# Editing a minibinder against SpoIIID

A tyrosine near the N terminus of SpoIIID offers a binder both an aromatic ring to pack against and a hydroxyl for hydrogen bonding. Nearby lie a glycine-containing loop and several basic side chains. SpoIIID is a sporulation transcriptional regulator from Bacillota, and the binder is an 82-residue miniprotein. Every structure and outcome here reflects how a prediction model sees the interface, and none is a laboratory measurement.

Target sequence: MQNYIRKRAVRIAQHIIQTTDTVRQTAEVFGISKSTVHKDVSERLPRINKQLAEEVKQVLDKNKAERHLRGGEATRQKYAHYTSSQLQTNSNSFK

Starting binder: PPPLYMELTLTITIEGKTATVFVKRDGDEVDIILEIEGYRAKFHGVIYDGELDLQFVSGNMPDEVSDNQDAIAAEIYKALQQ

Structure prediction before any mutation:
């Protein structure tokens, strides 16, 4: 596995764990497609660090479950407002 | 044996709009500038496992580009295989 792809998969995982962002939100932050985010965390990351891949999966599963619990509306609005604050994290989150 | 270095320009159609794509390849790494309707988007790409993996770097990312990023990558990769 190429070193660039491996490092990006780890950075994506760290971002999701720290922010609890969805796949769509993570794709916007990293400038990649949603399918690429999914490939990085579901296919590539388990080959690099299986524990980290499981932690990411649990965050994403929890996000989906929490959306269903509240009907998705209030939590979704909060993350939509975070889209505007994504500009301030853009300078920090790619390290 | 040649290179791994290559420069090309291609024109693609994205949702009925014409984009000009400037591509510089150095080995497995690819730098891309896409211009569409006065917007300019820069990408970094990596050739890996028979595909071009694109990541937005800077500039403007209009919806027609972000919505079609996988298809744009496929067109660039096809052009690089000459």
């Amino acid at each position: 596995m190429q070193n660039y792809i491996r490092k990006r998969a780890v950075r994506i995982a760290q971002h999701i764990i720290q922010t609890t962002d969805t796949v769509r939100q993570t794709a916007e932050v990293f400038g990649i497609s949603k399918s690429t985010v999914h490939k990085d965390v579901s296919e590539r990351l388990p080959r690099i660090n299986k524990q980290l891949a499981e932690e990411v999966k649990q965050v994403l599963d929890k996000n989906k479950a929490e959306r269903h619990l509240r009907g998705g509306e209030a939590t979704r609005q909060k993350y939509a407002h975070y889209t505007s604050s994504q500009l301030q994290t853009n300078s920090n989150s790619f390290k | 044996p040649p290179p791994l270095y290559m420069e090309l320009t291609l024109t693609i159609t994205i949702e009925g709009k014409t984009a000009t794509v400037f591509v510089k390849r150095d080995g497995d790494e690819v730098d891309i500038i896409l211009e569409i309707e006065g917007y300019r988007a820069k990408f970094h790409g990596v050739i890996y496992d028979g595909e071009l993996d694109l990541q937005f770097v800077s500039g403007n990312m209009p919806d027609e580009v972000s919505d079609n990023q996988d298809a744009i990558a496929a067109e660039i990769y096809k052009a690089l295989q000459q």

At the start, the binder's fourth strand covers the target's N terminus: H44 rests on target Y4, V46 on Q2 and Y4, and Y48 on M1, Q2 and I5. On the fifth strand, E51 forms a salt bridge with target K39, and D53 with R8 and R44. Binder Q55 hydrogen-bonds to target Y4 and the F30 backbone, while F56 pairs backbone to backbone with G31. From the binder's first helix, Q69 reaches the backbone of target G31, and D70 hydrogen-bonds to S33 and S35.

All edits are to the binder, and each round is built on and compared with the best design so far.

## Round 1: I47L

I47L is predicted to be neutral. This fourth-strand position makes no steady target contact as either isoleucine or leucine. The pose shifts, but exchanging hydrophobic side chains of equal size offers no advantage, and I47 stays.

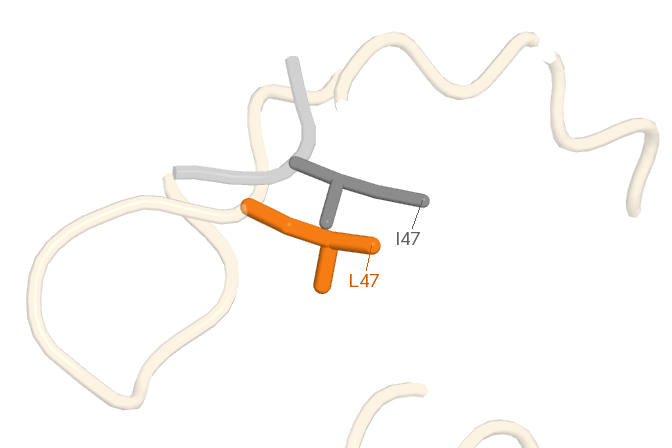
I47L, with no target residue near enough to draw; close-ups show the old side chain in gray, the new one in orange and target residues in blue. Only one of the repeated predictions is pictured each time, with dashes for its possible hydrogen bonds; some don't hold up in repeat predictions, and the text doesn't count them.

## Round 2: D70K

With D70K, the binder is predicted to bind worse. The aspartate hydrogen-bonds to target S33 and S35, whereas the lysine variant has no reliable pose. A short carboxylate is a good acceptor for serine hydroxyls, and a long, positive side chain probably cannot take over that role. D70 is retained.

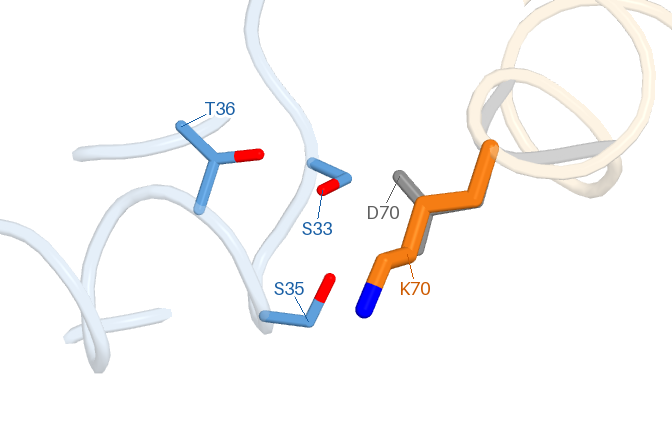
D70K laid onto the earlier pose, beside target S33, S35 and T36.

## Round 3: Q55K and Q69N

Together, Q55K and Q69N are predicted to be deleterious. Both glutamines pack against target I32 and bond to the nearby backbone, Q55 at F30 and Q69 at G31. Lysine removes one amide and asparagine shortens the reach of the other. The model cannot place the variant with confidence, and either edit could be responsible. Neither is kept.

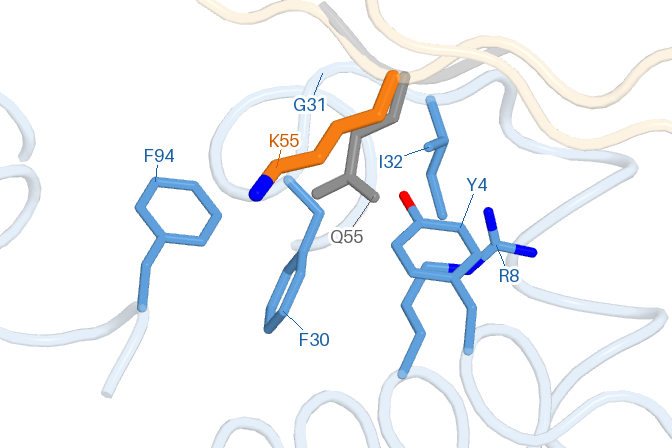
Q55K laid onto the earlier pose, with target Y4, F30, G31 and I32 among the residues drawn.

## Round 4: D53N

D53N is predicted to be neutral. The aspartate bridges to target R8 and R44 but also sits near the like charge of target D40. In a shifted pose, asparagine still packs on target I5 and hydrogen-bonds to R44. Relief of the repulsion may offset the lost salt bridges. The design keeps D53.

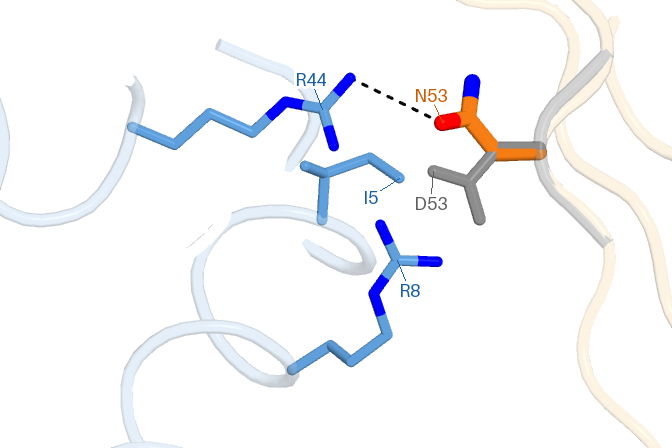
D53N with target I5, R8 and R44, the old binder laid onto the new pose.

## Round 5: I47W

The I47W variant is predicted to bind worse and is dropped. Its placement is uncertain, and because I47 has no steady target contact, lost contacts do not explain the result. As leucine is tolerated here, the much larger indole may disturb the binder's own packing.

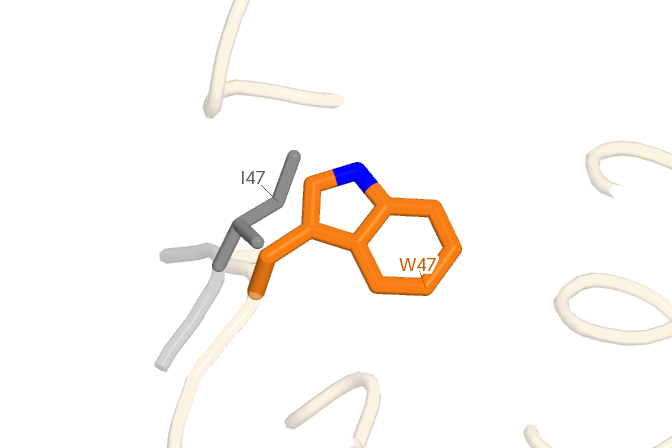
I47W, with no target residue close enough to be shown.

## Round 6: Q55F

Q55F is predicted to be deleterious. The fifth-strand glutamine packs on target I32 while hydrogen-bonding to Y4 and the F30 backbone. A phenyl ring could in principle supply packing, but not those hydrogen bonds, which may be why no convincing pose emerges. Q55 stays.

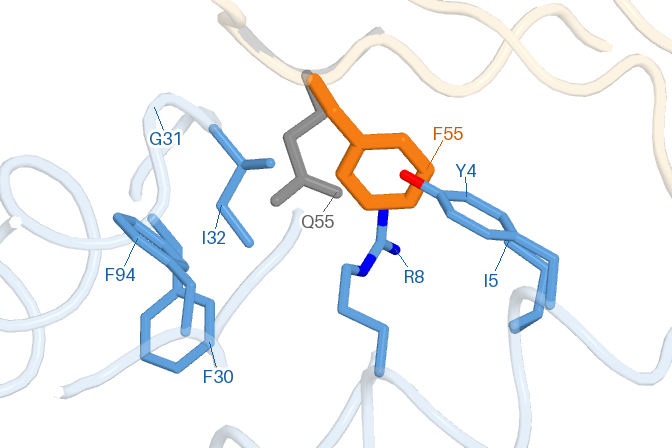
Q55F laid onto the earlier pose, among target residues including Y4, F30, G31 and I32.

## Round 7: Q55N

Shortening the same residue with Q55N gives a design predicted to bind worse. Asparagine preserves the amide, yet the model finds no dependable arrangement. The likely lesson is that reach matters as well as chemistry: one methylene shorter, the amide may fail to span target Y4 and the F30 backbone. The edit is discarded.

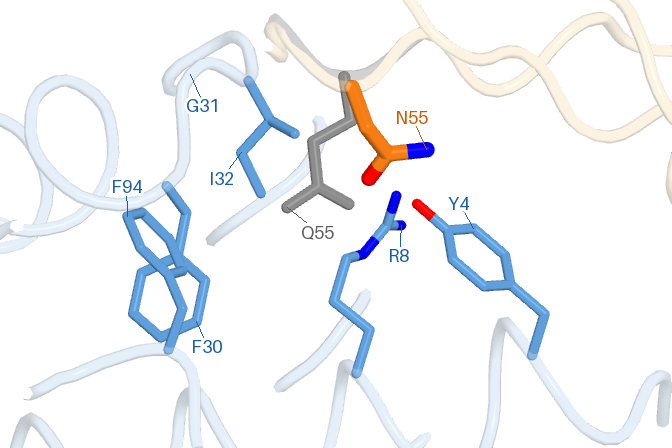
Q55N laid onto the earlier pose, near target Y4, R8, F30 and I32.

## Round 8: D53T and Q55L

The combination of D53T and Q55L is predicted to be deleterious. Threonine removes the charge facing target R8 and R44, and leucine removes the amide facing Y4 and F30. The resulting pose is too uncertain to read. Earlier rounds cast suspicion on position 55, but these edits are not separated, and both are left behind.

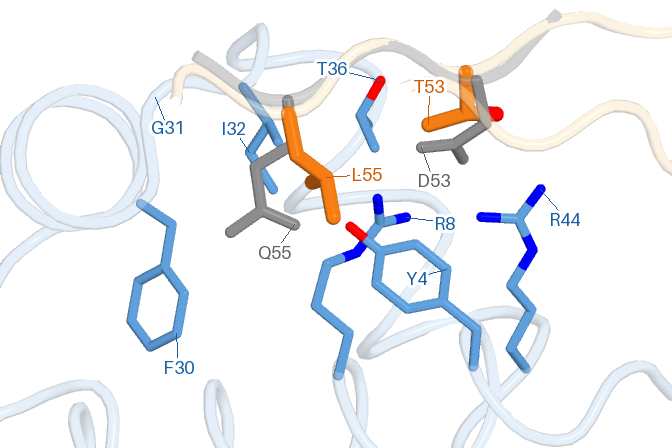
Q55L and D53T laid onto the earlier pose, with target Y4, R8, F30, I32 and R44.

## Round 9: D53Y and D70S

A binder carrying D53Y and D70S is predicted to bind worse, with no well-defined pose. Tyrosine puts a bulky, uncharged ring where aspartate meets the target's arginines, and serine may be too short to reach target S33 and S35. Either change could contribute, and both aspartates remain.

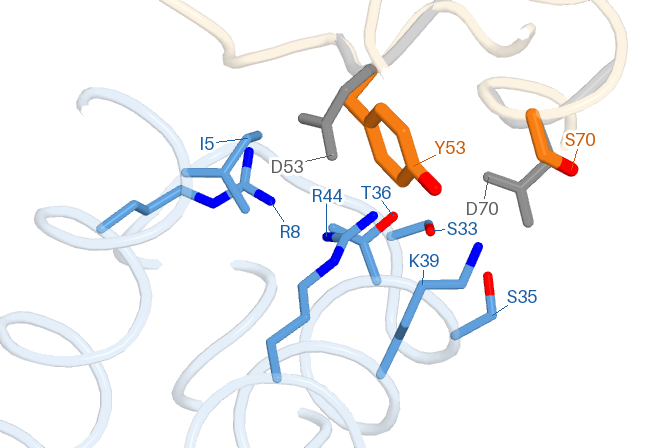
D53Y and D70S laid onto the earlier pose, with target R8, S33, S35 and R44.

## Round 10: V46M

For V46M, the effect is predicted to be neutral. Valine, on the fourth strand, packs against target Q2 and Y4, while methionine only grazes Y4 and I5 in a shifted pose. The extra length brings no closer packing, and this contact seems fairly forgiving. V46 is kept.

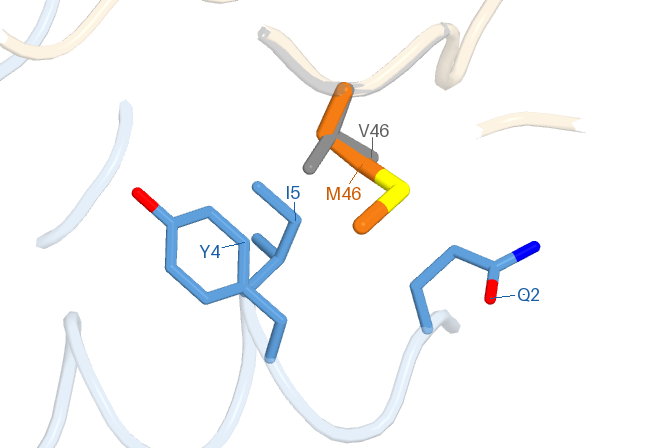
V46M with target Q2, Y4 and I5, the old binder laid onto the new pose.

## Round 11: Q69I

Q69I is predicted to be deleterious. From the binder's helix, glutamine packs on target I32 and hydrogen-bonds to the G31 backbone. Isoleucine might look like a natural neighbour for I32, but its side chain cannot hydrogen-bond, a plausible reason why the variant is not reliably placed. Q69 remains.

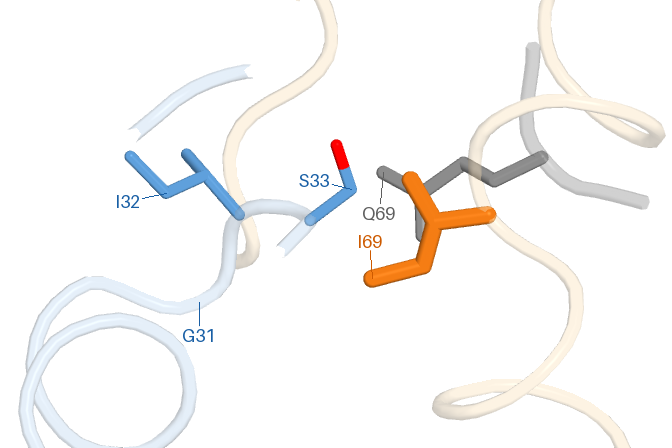
Q69I beside target G31, I32 and S33.

## Round 12: D31K

D31K is predicted to be beneficial. Binder position 31 lies on the third strand, and neither aspartate nor lysine contacts the target steadily. The pose shifts, so the charge reversal may act indirectly, but the residue's contacts do not explain the gain. This variant becomes the best design so far.

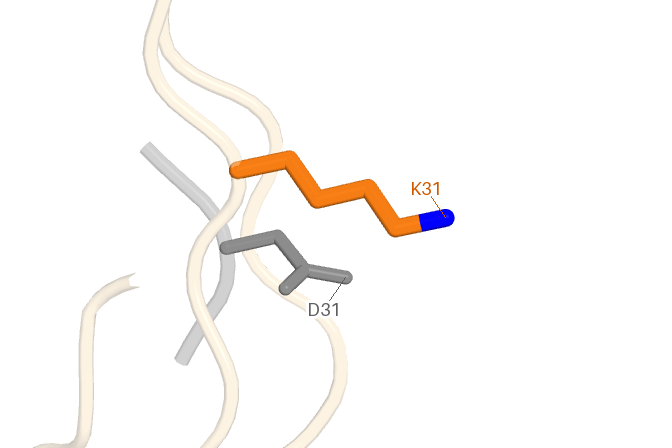
D31K, with no target residue within drawing distance.

## Round 13: R40N and K42R

Adding R40N and K42R is predicted to be neutral. Both binder positions are on the fourth strand and lack steady target contacts before and after. The pair removes a positive charge and shifts the pose without evident benefit, so the design continues with D31K alone.

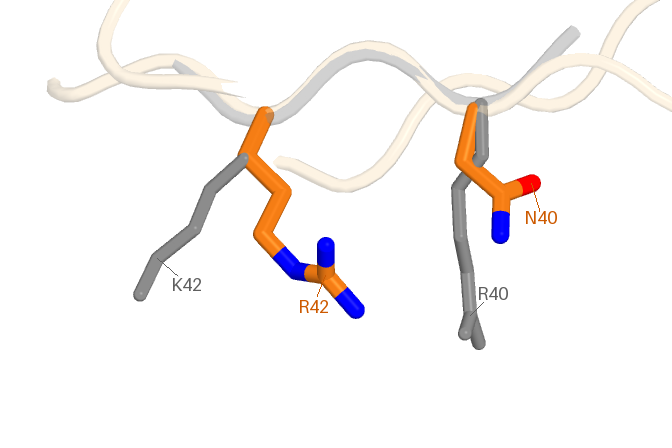
K42R and R40N, the old binder laid onto the new pose, with no target residue near enough to draw.

## Round 14: D53E

With D53E, the design is predicted to bind far better. Glutamate keeps the aspartate's salt bridges to target R8 and R44, although it comes close to the like charge of D40. As the pose shifts, binder V46 gains packing on target I5, and binder E51 gives up a salt bridge it makes with R44 in the D31K design.

Since the salt-bridge partners at position 53 are unchanged, the gain probably lies in geometry: the extra methylene may let the carboxylate meet the arginines while the strands settle more comfortably. E53 joins K31 in the best design so far.

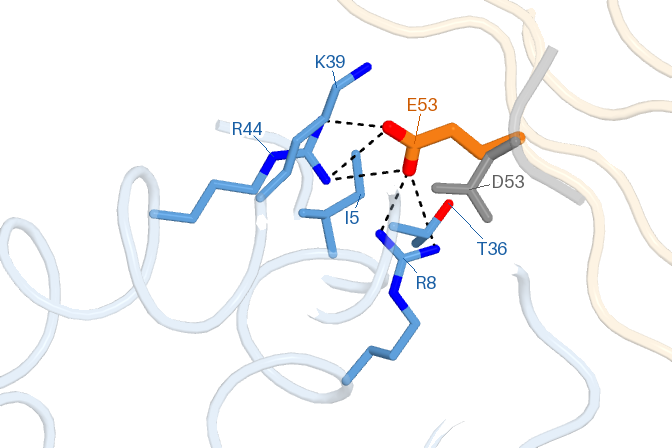
D53E with target I5, R8, T36, K39 and R44.

## Round 15: E53F and Q69K

E53F with Q69K is predicted to be strongly deleterious. Phenylalanine removes the carboxylate that pairs with target R8 and R44, and lysine replaces the amide that bonds to the G31 backbone. No trustworthy pose remains. Both losses are plausible causes, their shares are unknown, and neither edit goes forward.

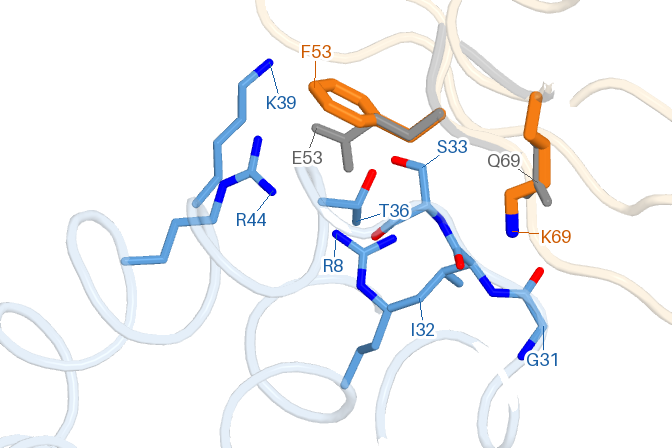
E53F and Q69K laid onto the earlier pose, with target R8, G31, I32 and R44.

## Round 16: V57L

V57L is predicted to be neutral. Although it follows F56 on the fifth strand, this position holds no steady target contact with either side chain. The pose shifts, the added methylene finds no lasting partner on the target, and V57 stays.

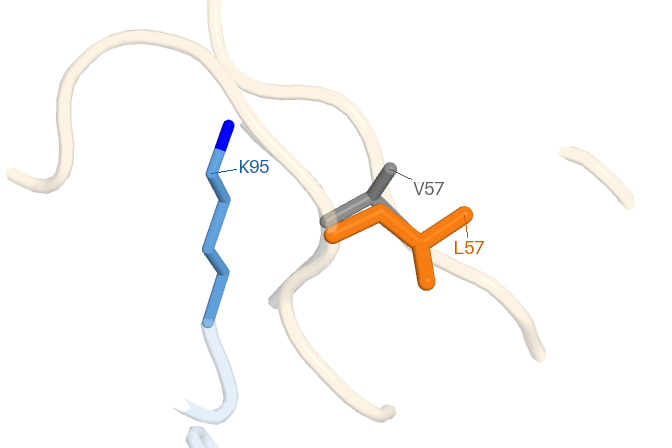
V57L with target K95.

## Round 17: D49E and M61R

The design with D49E and M61R is predicted to bind better. Both are loop positions that previously lack steady target contacts. Now E49 forms salt bridges with target R44 and R47, presumably helped by its longer reach, and R61 packs against target G31.

The shifted pose costs binder Q69 its packing on I32 and binder D70 its hydrogen bond to S35. The new contacts seem to outweigh these losses, though neither edit can be credited alone. Both enter the best design so far.

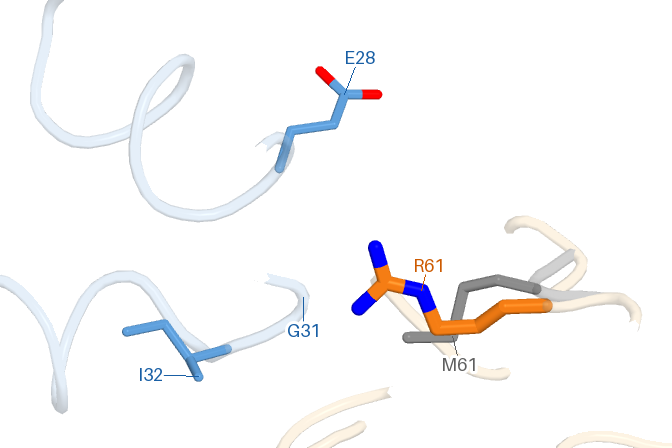
M61R with target E28, G31 and I32.

## Round 18: Q55E

Q55E is predicted to be deleterious. In a shifted pose, glutamate still hydrogen-bonds to target Y4 and packs on I32, but the bond to the F30 backbone is gone. Glutamine can donate a hydrogen bond to a backbone carbonyl and a carboxylate cannot, which suggests that the right length is not enough without the donor. Q55 is retained.

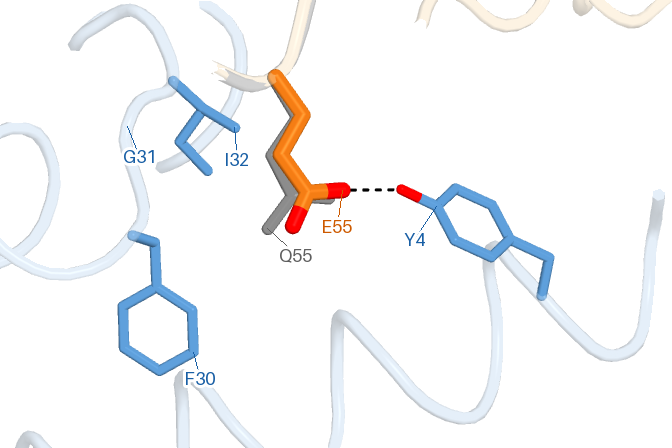
Q55E with target Y4, F30, G31 and I32, the old binder laid onto the new pose.

## Round 19: L54W

The L54W variant is predicted to bind worse. The fifth-strand leucine only brushes target G31 and I32, and tryptophan does no more with Y4, R8 and I32. As the pose moves, binder V46, E53 and Q55 gain packing on target Q2, I5 and F30, respectively. However, binder H44 leaves target Y4, while Y48 and E49 both lose R44. The bulky ring appears to trade useful contacts for less useful ones, and L54 stays.

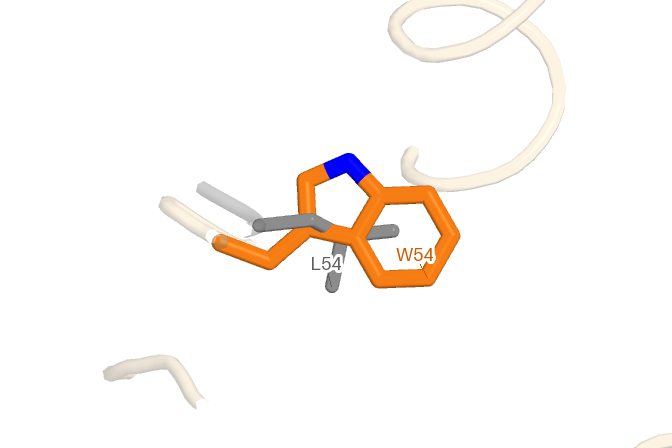
L54W, the old binder laid onto the new pose, with no target residue drawn.

## The final design

The best design overall comes from round 17 and carries D31K, D49E, D53E and M61R. It is predicted to bind far better than the starting binder, with a confidently modelled interface.

Final binder: PPPLYMELTLTITIEGKTATVFVKRDGDEVKIILEIEGYRAKFHGVIYEGELELQFVSGNRPDEVSDNQDAIAAEIYKALQQ

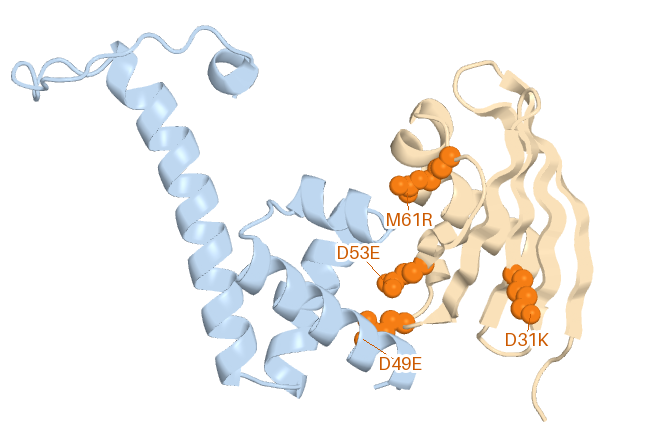
The whole final complex, with the target in pale blue, the binder in pale orange and the side chains that differ from the start as orange spheres.

## What this target wants from a binder

The predictions favor long acidic side chains facing the target's basic patch. Binder E53 meets R8 and R44 and gives the largest gain from a single edit, despite lying near target D40. Binder E49, introduced together with R61, reaches R44 and R47, and E51 pairs with K39.

Around target G31, the predictions favor precise hydrogen bonding. Position 55 calls for glutamine, whose length and amide link target Y4 to the F30 backbone; every replacement tried fares worse. Binder F56 and Q69 bond to the G31 backbone, R61 packs against that glycine, and D70 supplies a short acceptor for S33. At the target's N terminus, binder H44 and V46 cover Y4, and Y48 lies against M1, Q2 and I5, with some latitude at position 46.

The predictions argue against replacing Q55 or Q69 with hydrophobic side chains, reversing the charge at position 70, and placing tryptophan at 47 or 54. Aromatic residues at 53 appear only in poorly performing pairs, so the case against them is less certain. Away from the interface, they favor lysine at binder position 31, for reasons the contacts do not reveal.